# Mutating a minibinder against a Penicillium DUF1993 protein

The target was a DUF1993 domain-containing protein from Penicillium.

Target sequence: MDLPSYSIYDGTFHPAKVALISLNHLLMKAEGHVNAATLLTAKLYADSKPFKFHVHQAIQKAEEMLAKLTHRPSTIFDPMQSFFEMHSTSAQVLGGLNIANRSVVTERGEDTELGIWPNGLTVSNRVEFANGVSLPNIFYHLTMVFEILCKEGVPLDEEDFNDGFLFLHHHE

Starting binder sequence: MSNEERVERLLELKILYLMYMARYLRSDIDALDDAIDTAREIISLLEILVRDSSDESERRAFRVDLKAFRKALPALQERRRRQ

This is the structural model for those sequences.
């Protein structure tokens, strides 16, 4: 039972799961830090968005991808004000990614999806939306979360950022 | 290399590509070169996977990815030239 096939599900859901698993790991490290409460509003630089904004956006963008590829309306999450809310909402979206009907995603991923990108380009299908819009945004916000935590003195290294990849590819 | 190993490598490369693009968007200009190199490697791997896949559903998924990265690569190279 180890014959992986590659499908549109694998190409889109795998990176999203990696990002959320890494995010969950970073949230646990942040919550365990001596000044955890101050991290929620910490910023990389003046006039930038805070840690909690980037956590919220990473989770929200993952939900939007999931909703698009499973042909349902996206849930719009309220801004998260605590690690508990962040963990709870991230777990909800990650759970949705794990239980999604693989066949629906694969068979209908190329269904028409109309949209306009900032430069006027049209998104022609749901897979194009996932690969060109959703996944880059998720990873951007994950990177911002990581960078803010590093700036604030949370002891992190590359393995902490890559935790989702290491987890899903096993340590066997 | 088996096709199973190629798929695992493809998934790894897609993660690396996304990480490099995220760092480039955060003003790490050197990450753009890494994203370009990764996109090239992804394209090469996908060309083999499309050629060698015997399953039409798999081949379709590889062609979707190949089209996307073939479109992305020249756009990244143009951005690099402007840097």

All structures and outcomes here were computed, and none was measured in an experiment.

1. The first mutant, K14M/R26N, altered the binder's helix 1. K14 had hydrogen-bonded to target Y6 and the G11 backbone, while R26 lay against target L44 and M144 and formed a salt bridge with E147. Computed binding went down. M14 only rested on G11, and N26 touched target Y140 and hydrogen-bonded to E147. Losing the lysine's hydrogen bonds may have been costly, though the two mutations could not be separated.

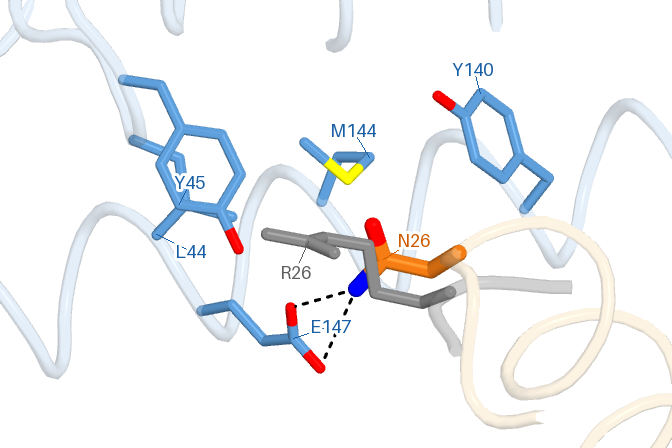
R26N near target L44, Y140, M144 and E147, with the old side chain gray, the new one orange and target residues blue. Throughout, dashed lines are the polar contacts of just the one model drawn; the text goes by what most predictions agree on, which may be fewer bonds.

2. L10Q/K14Q replaced two binder residues that met target Y6, one by packing and one by a hydrogen bond. It ranked far worse than the parent sequence. Q10 made no lasting contact, while Q14 kept the bond to target G11 and reached P15 and N131. Neither glutamine engaged Y6, suggesting that contacts nearby could not substitute for a hold on this ring.

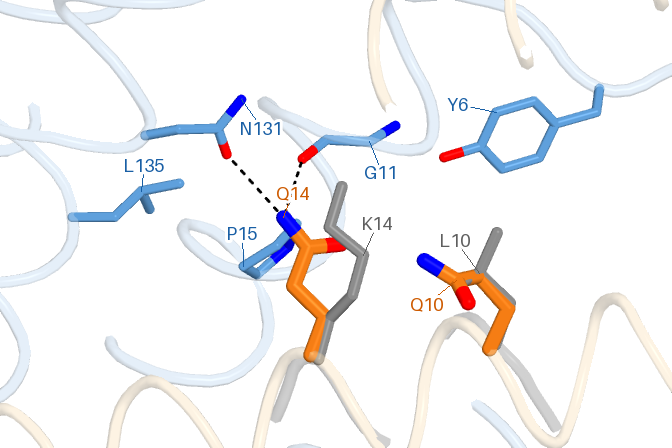
L10Q and K14Q with target Y6, G11, P15 and N131.

3. In binder helix 3, R60F/D65I exchanged two charges for hydrophobic groups. R60 had paired with target E110 and bonded to the T106 backbone, and D65 had packed against and hydrogen-bonded to target Y6. Computed binding fell sharply. F60 lay against target I8 and E110, I65 only grazed the surface, and binder K14 also lost its bond to Y6. The tyrosine's hydroxyl probably needed those polar partners.

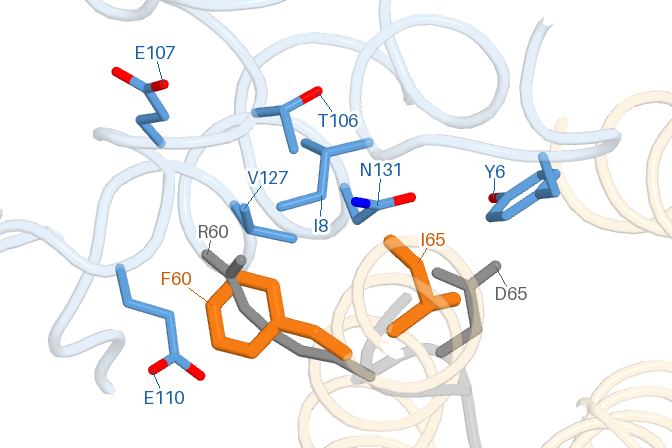
R60F and D65I with target Y6, I8, T106 and E110.

4. I15D/R26F changed binder I15, which sat on target P15, V18 and F139, along with R26, the partner of target E147. The mutant ranked far worse. D15 hydrogen-bonded to target H14 and touched V18 and F165, while F26 packed along target L44, T143, M144 and E147 without a salt bridge. Stripping water from a carboxylate in a hydrophobic patch was a likely penalty.

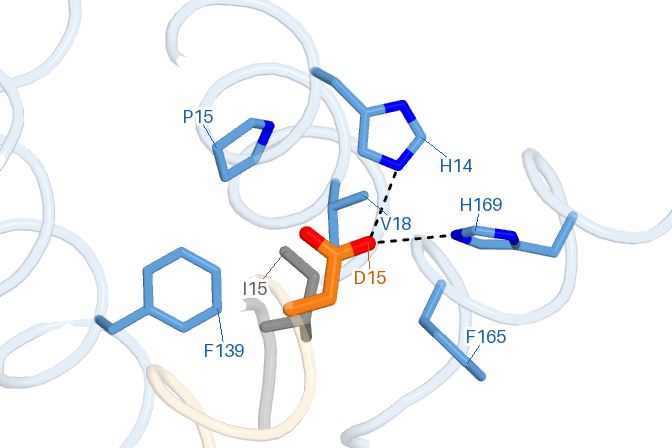
I15D with target H14, P15, V18, F139 and F165.

5. L18Y/M19G altered the middle of binder helix 1, where L18 nestled among target P15, L135, P136 and F139, and M19 covered F139 and F161. Computed binding decreased. Y18 retained the leucine's contacts and added hydrogen bonds to target N131, but G19 hardly reached F139. The missing methionine packing may have outweighed the new bonds, or the tyrosine may have fitted less well.

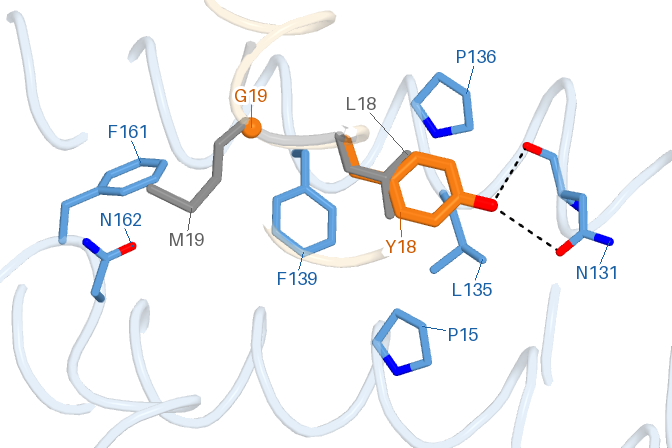
L18Y and M19G with target P15, N131, L135, P136, F139 and F161.

6. E58K/R60Y replaced binder E58, which touched target S5 and Y6 and bonded to the Y6 backbone, and R60, which held target T106 and E110. The ranking was essentially unchanged, and the parent sequence was kept. K58 lay against target P4 and S5, and Y60 packed against and hydrogen-bonded to E110. Neither original charge seemed essential, although opposing effects could have cancelled.

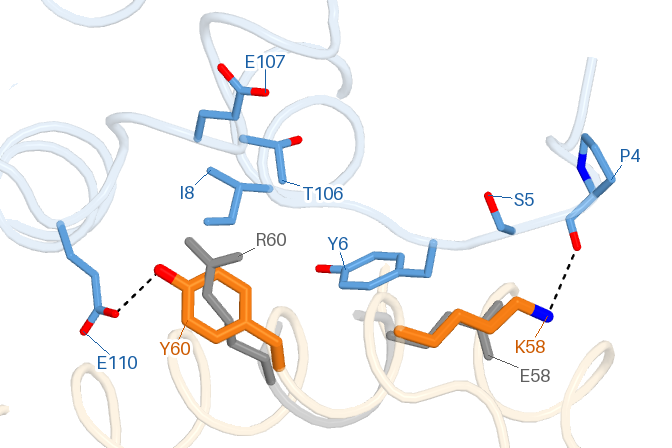
E58K and R60Y with target P4, S5, Y6, T106 and E110.

7. E8V/D65N removed two binder acids: E8, which had no consistent target partner, and D65, which bonded to target Y6. Computed binding dropped steeply. V8 also stayed off the target, and N65 only brushed Y6 and N131. Since the lost contacts were at position 65, the carboxylate there probably mattered, though an effect of valine on the helix could not be excluded.

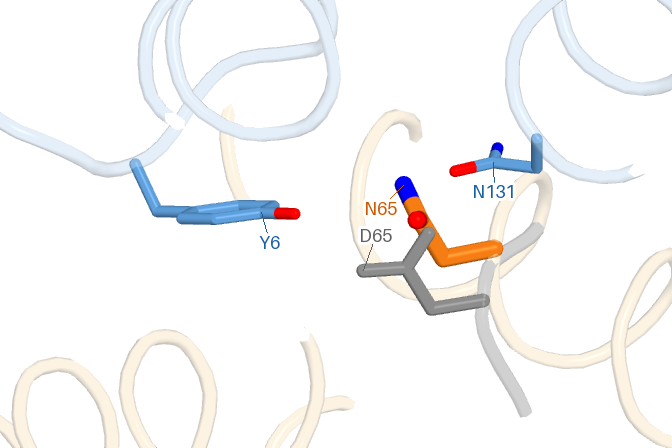
D65N with target Y6 and N131.

8. L18R/A61M lengthened binder L18, seated among target P15, L135, P136 and F139, and A61, which lay against target Y6 and S7. This mutant ranked far worse. It could not be placed reliably on the target, leaving no new contacts to interpret. A charge in the hydrophobic patch and crowding beside Y6 were both plausible causes.

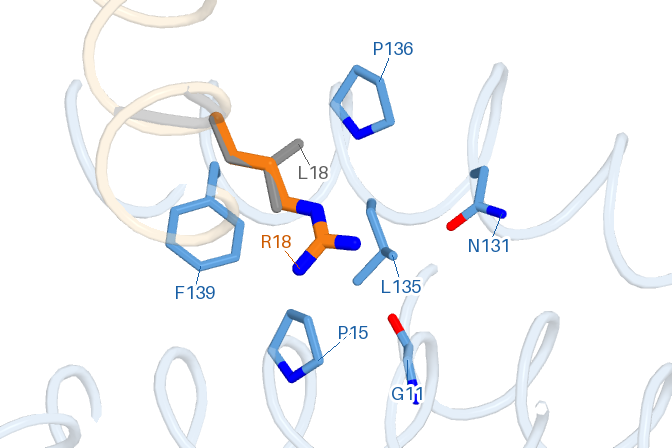
L18R laid onto the parent sequence's pose, with target P15, L135, P136 and F139.

9. R60F/F62H changed the binder arginine that held target T106 and E110 and the phenylalanine that leaned on target Y6. A large fall in computed binding followed. F60 just skimmed target I8. H62 still met Y6, but binder D65 no longer packed against that ring, and binder V64 lost E110. Unlike the earlier tyrosine at position 60, phenylalanine could not hydrogen-bond to E110, which may have explained part of the loss.

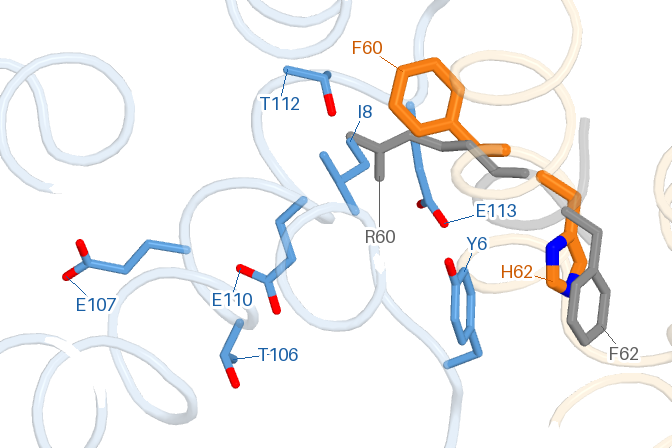
R60F and F62H with target Y6, I8, T106 and E110.

10. E8D/A22D shortened binder E8, which lay off the interface, and put an acid in place of A22, which faced target F139 and Y140. It ranked far below the parent sequence. D8 came near the like charge of target E172, and D22 bonded to target T143. Binder L18 lost target P15, L25 lost Y140 and K71 lost E128, suggesting that a charge beside the aromatic rings had unsettled the wider fit.

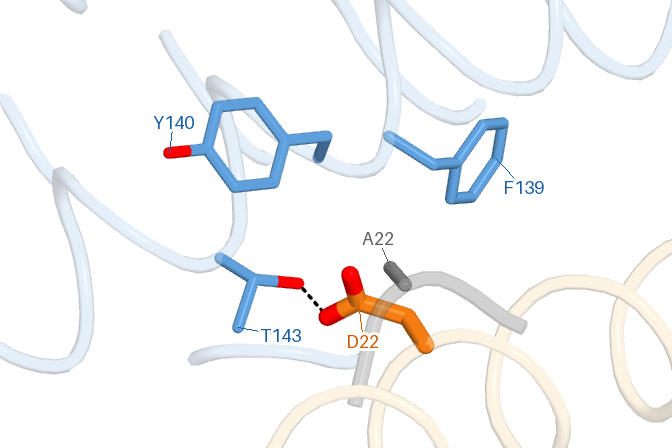
A22D with target F139, Y140 and T143.

11. A22I/R26Y again replaced the binder alanine against target F139 and Y140, now with the arginine that spanned target L44, M144 and E147. Computed binding went far down. The prediction gave no dependable arrangement of the complex, so contacts could not explain the result. A branched side chain may have been too large for position 22.

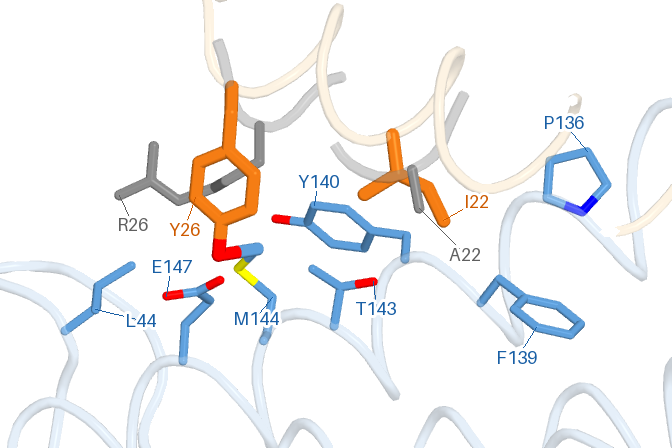
A22I and R26Y with target L44, F139, Y140, M144 and E147.

12. L10I/R60K exchanged binder L10, on target Y6, and R60, on target T106 and E110, for close chemical relatives. The pair ranked far worse. I10 scarcely reached Y6, and K60 kept the E110 salt bridge but not the T106 bond. Because E58K/R60Y had given up that bond without evident cost, the altered shape at position 10 was the likelier cause.

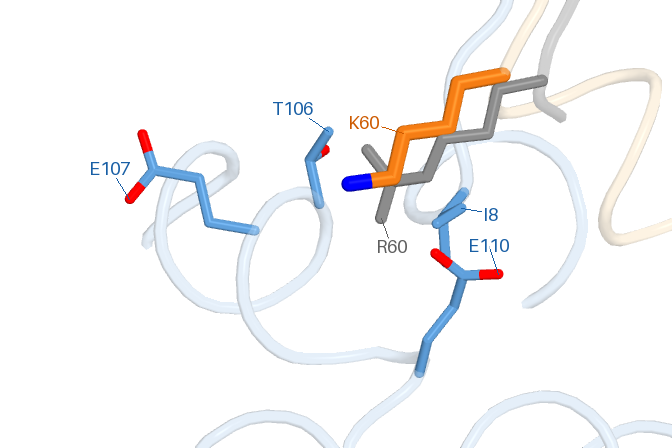
R60K with target I8, T106, E107 and E110.

13. L25M/R26A changed binder L25, which touched target Y140, and trimmed R26, which reached target L44, M144 and E147. Computed binding went up, and this mutant became the parent sequence. M25 extended across target P136, N137 and Y140, and A26 settled against Y140. Broader packing around that ring apparently made the salt bridge dispensable, though neither mutation was tested alone.

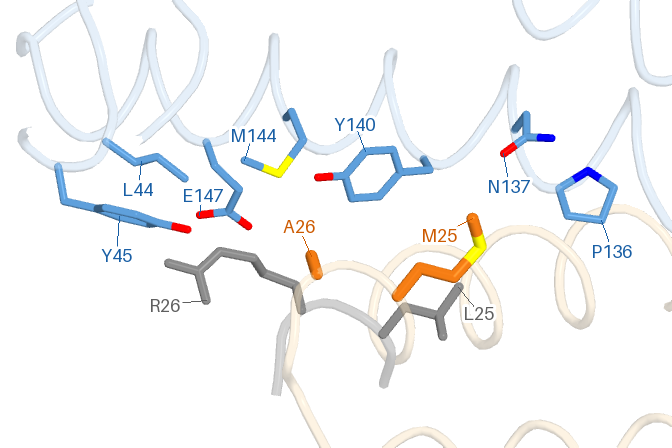
L25M and R26A with target P136, N137, Y140, M144 and E147.

14. L11I/L18D altered binder L11, which contacted target Y6 and H14, and L18, in the patch formed by target P15, L135, P136 and F139. Against the new parent sequence it ranked far worse. No trustworthy pose emerged, so the reason remained uncertain. Together with L18R/A61M, it suggested that this patch disfavored either charge, although each mutant carried a second change.

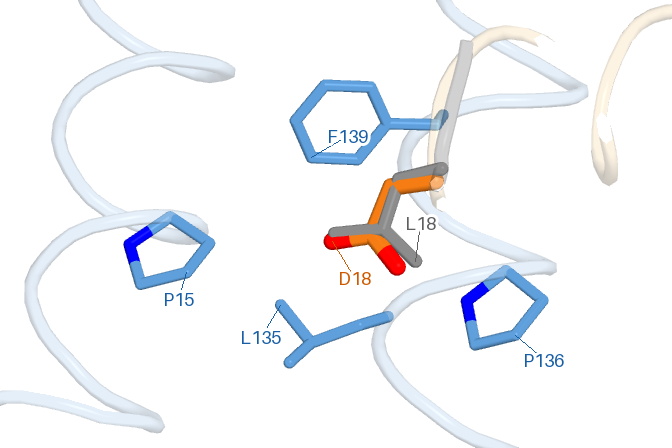
L18D laid onto the parent sequence's pose, with target P15, L135, P136 and F139.

15. I15V/A22G shrank two binder residues. In the parent sequence, I15 touched target P15, V18, F139 and F165, and A22 touched F139. The mutant ranked better, and both mutations were carried forward. V15 kept only V18, and G22 lightly brushed target F139, Y140 and T143. Elsewhere, binder E12 gained target F165, M19 gained N162 and A61 gained I8. The mutated residues' own contacts did not explain the gain, but their smaller size may have let the binder sit closer.

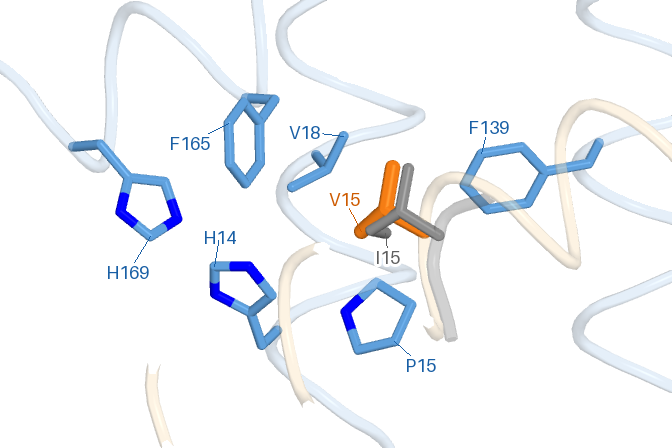
I15V with target P15, V18, F139 and F165.

16. L10E/D55P replaced binder L10, against target Y6, and the loop residue D55, which only grazed target P4. Computed binding declined, so the parent sequence stayed. E10 packed against Y6 and hydrogen-bonded to it, but binder K14 switched its bond from Y6 to target N131, and P55 made no persistent contact. The glutamate may have competed with the lysine, or the proline may have strained the loop.

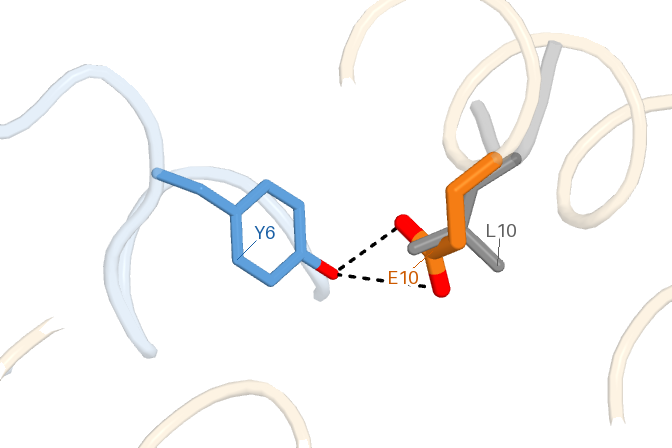
L10E with target Y6.

The best design overall carried I15V/A22G/L25M/R26A. It ranked far better than the start, and its interface was predicted with confidence.

Final binder sequence: MSNEERVERLLELKVLYLMYMGRYMASDIDALDDAIDTAREIISLLEILVRDSSDESERRAFRVDLKAFRKALPALQERRRRQ

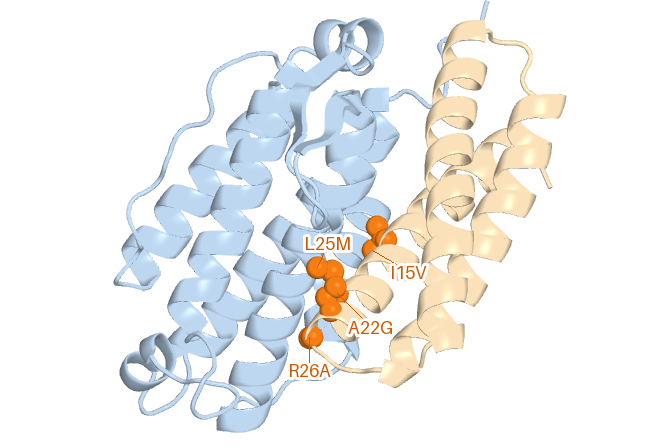
The final complex, with the target pale blue, the binder pale orange and the side chains that differ from the start as orange spheres.

The predictions favored a binder that enclosed target Y6, with V7, L10, L11, A61 and F62 supplying nonpolar packing and K14 and D65 supplying hydrogen bonds. Every mutant that altered binder position 10, 14 or 65 ranked worse, even with close substitutes. They also favored hydrophobic side chains at binder positions 15, 18 and 19, covering target P15, V18, L135, P136, F139 and F161.

Further along helix 1, the preferred arrangement was small residues at 22 and 26 around a methionine at 25 that lay across target P136, N137 and Y140. Binder position 60 appeared to accept arginine or tyrosine as a polar partner for target E110. Because all mutations came in pairs, these assignments remained inferences, but the predictions argued against charge at binder positions 15, 18 and 22, bulk at 22, glycine at 19, and any loosening of the side chains around the ring of target Y6.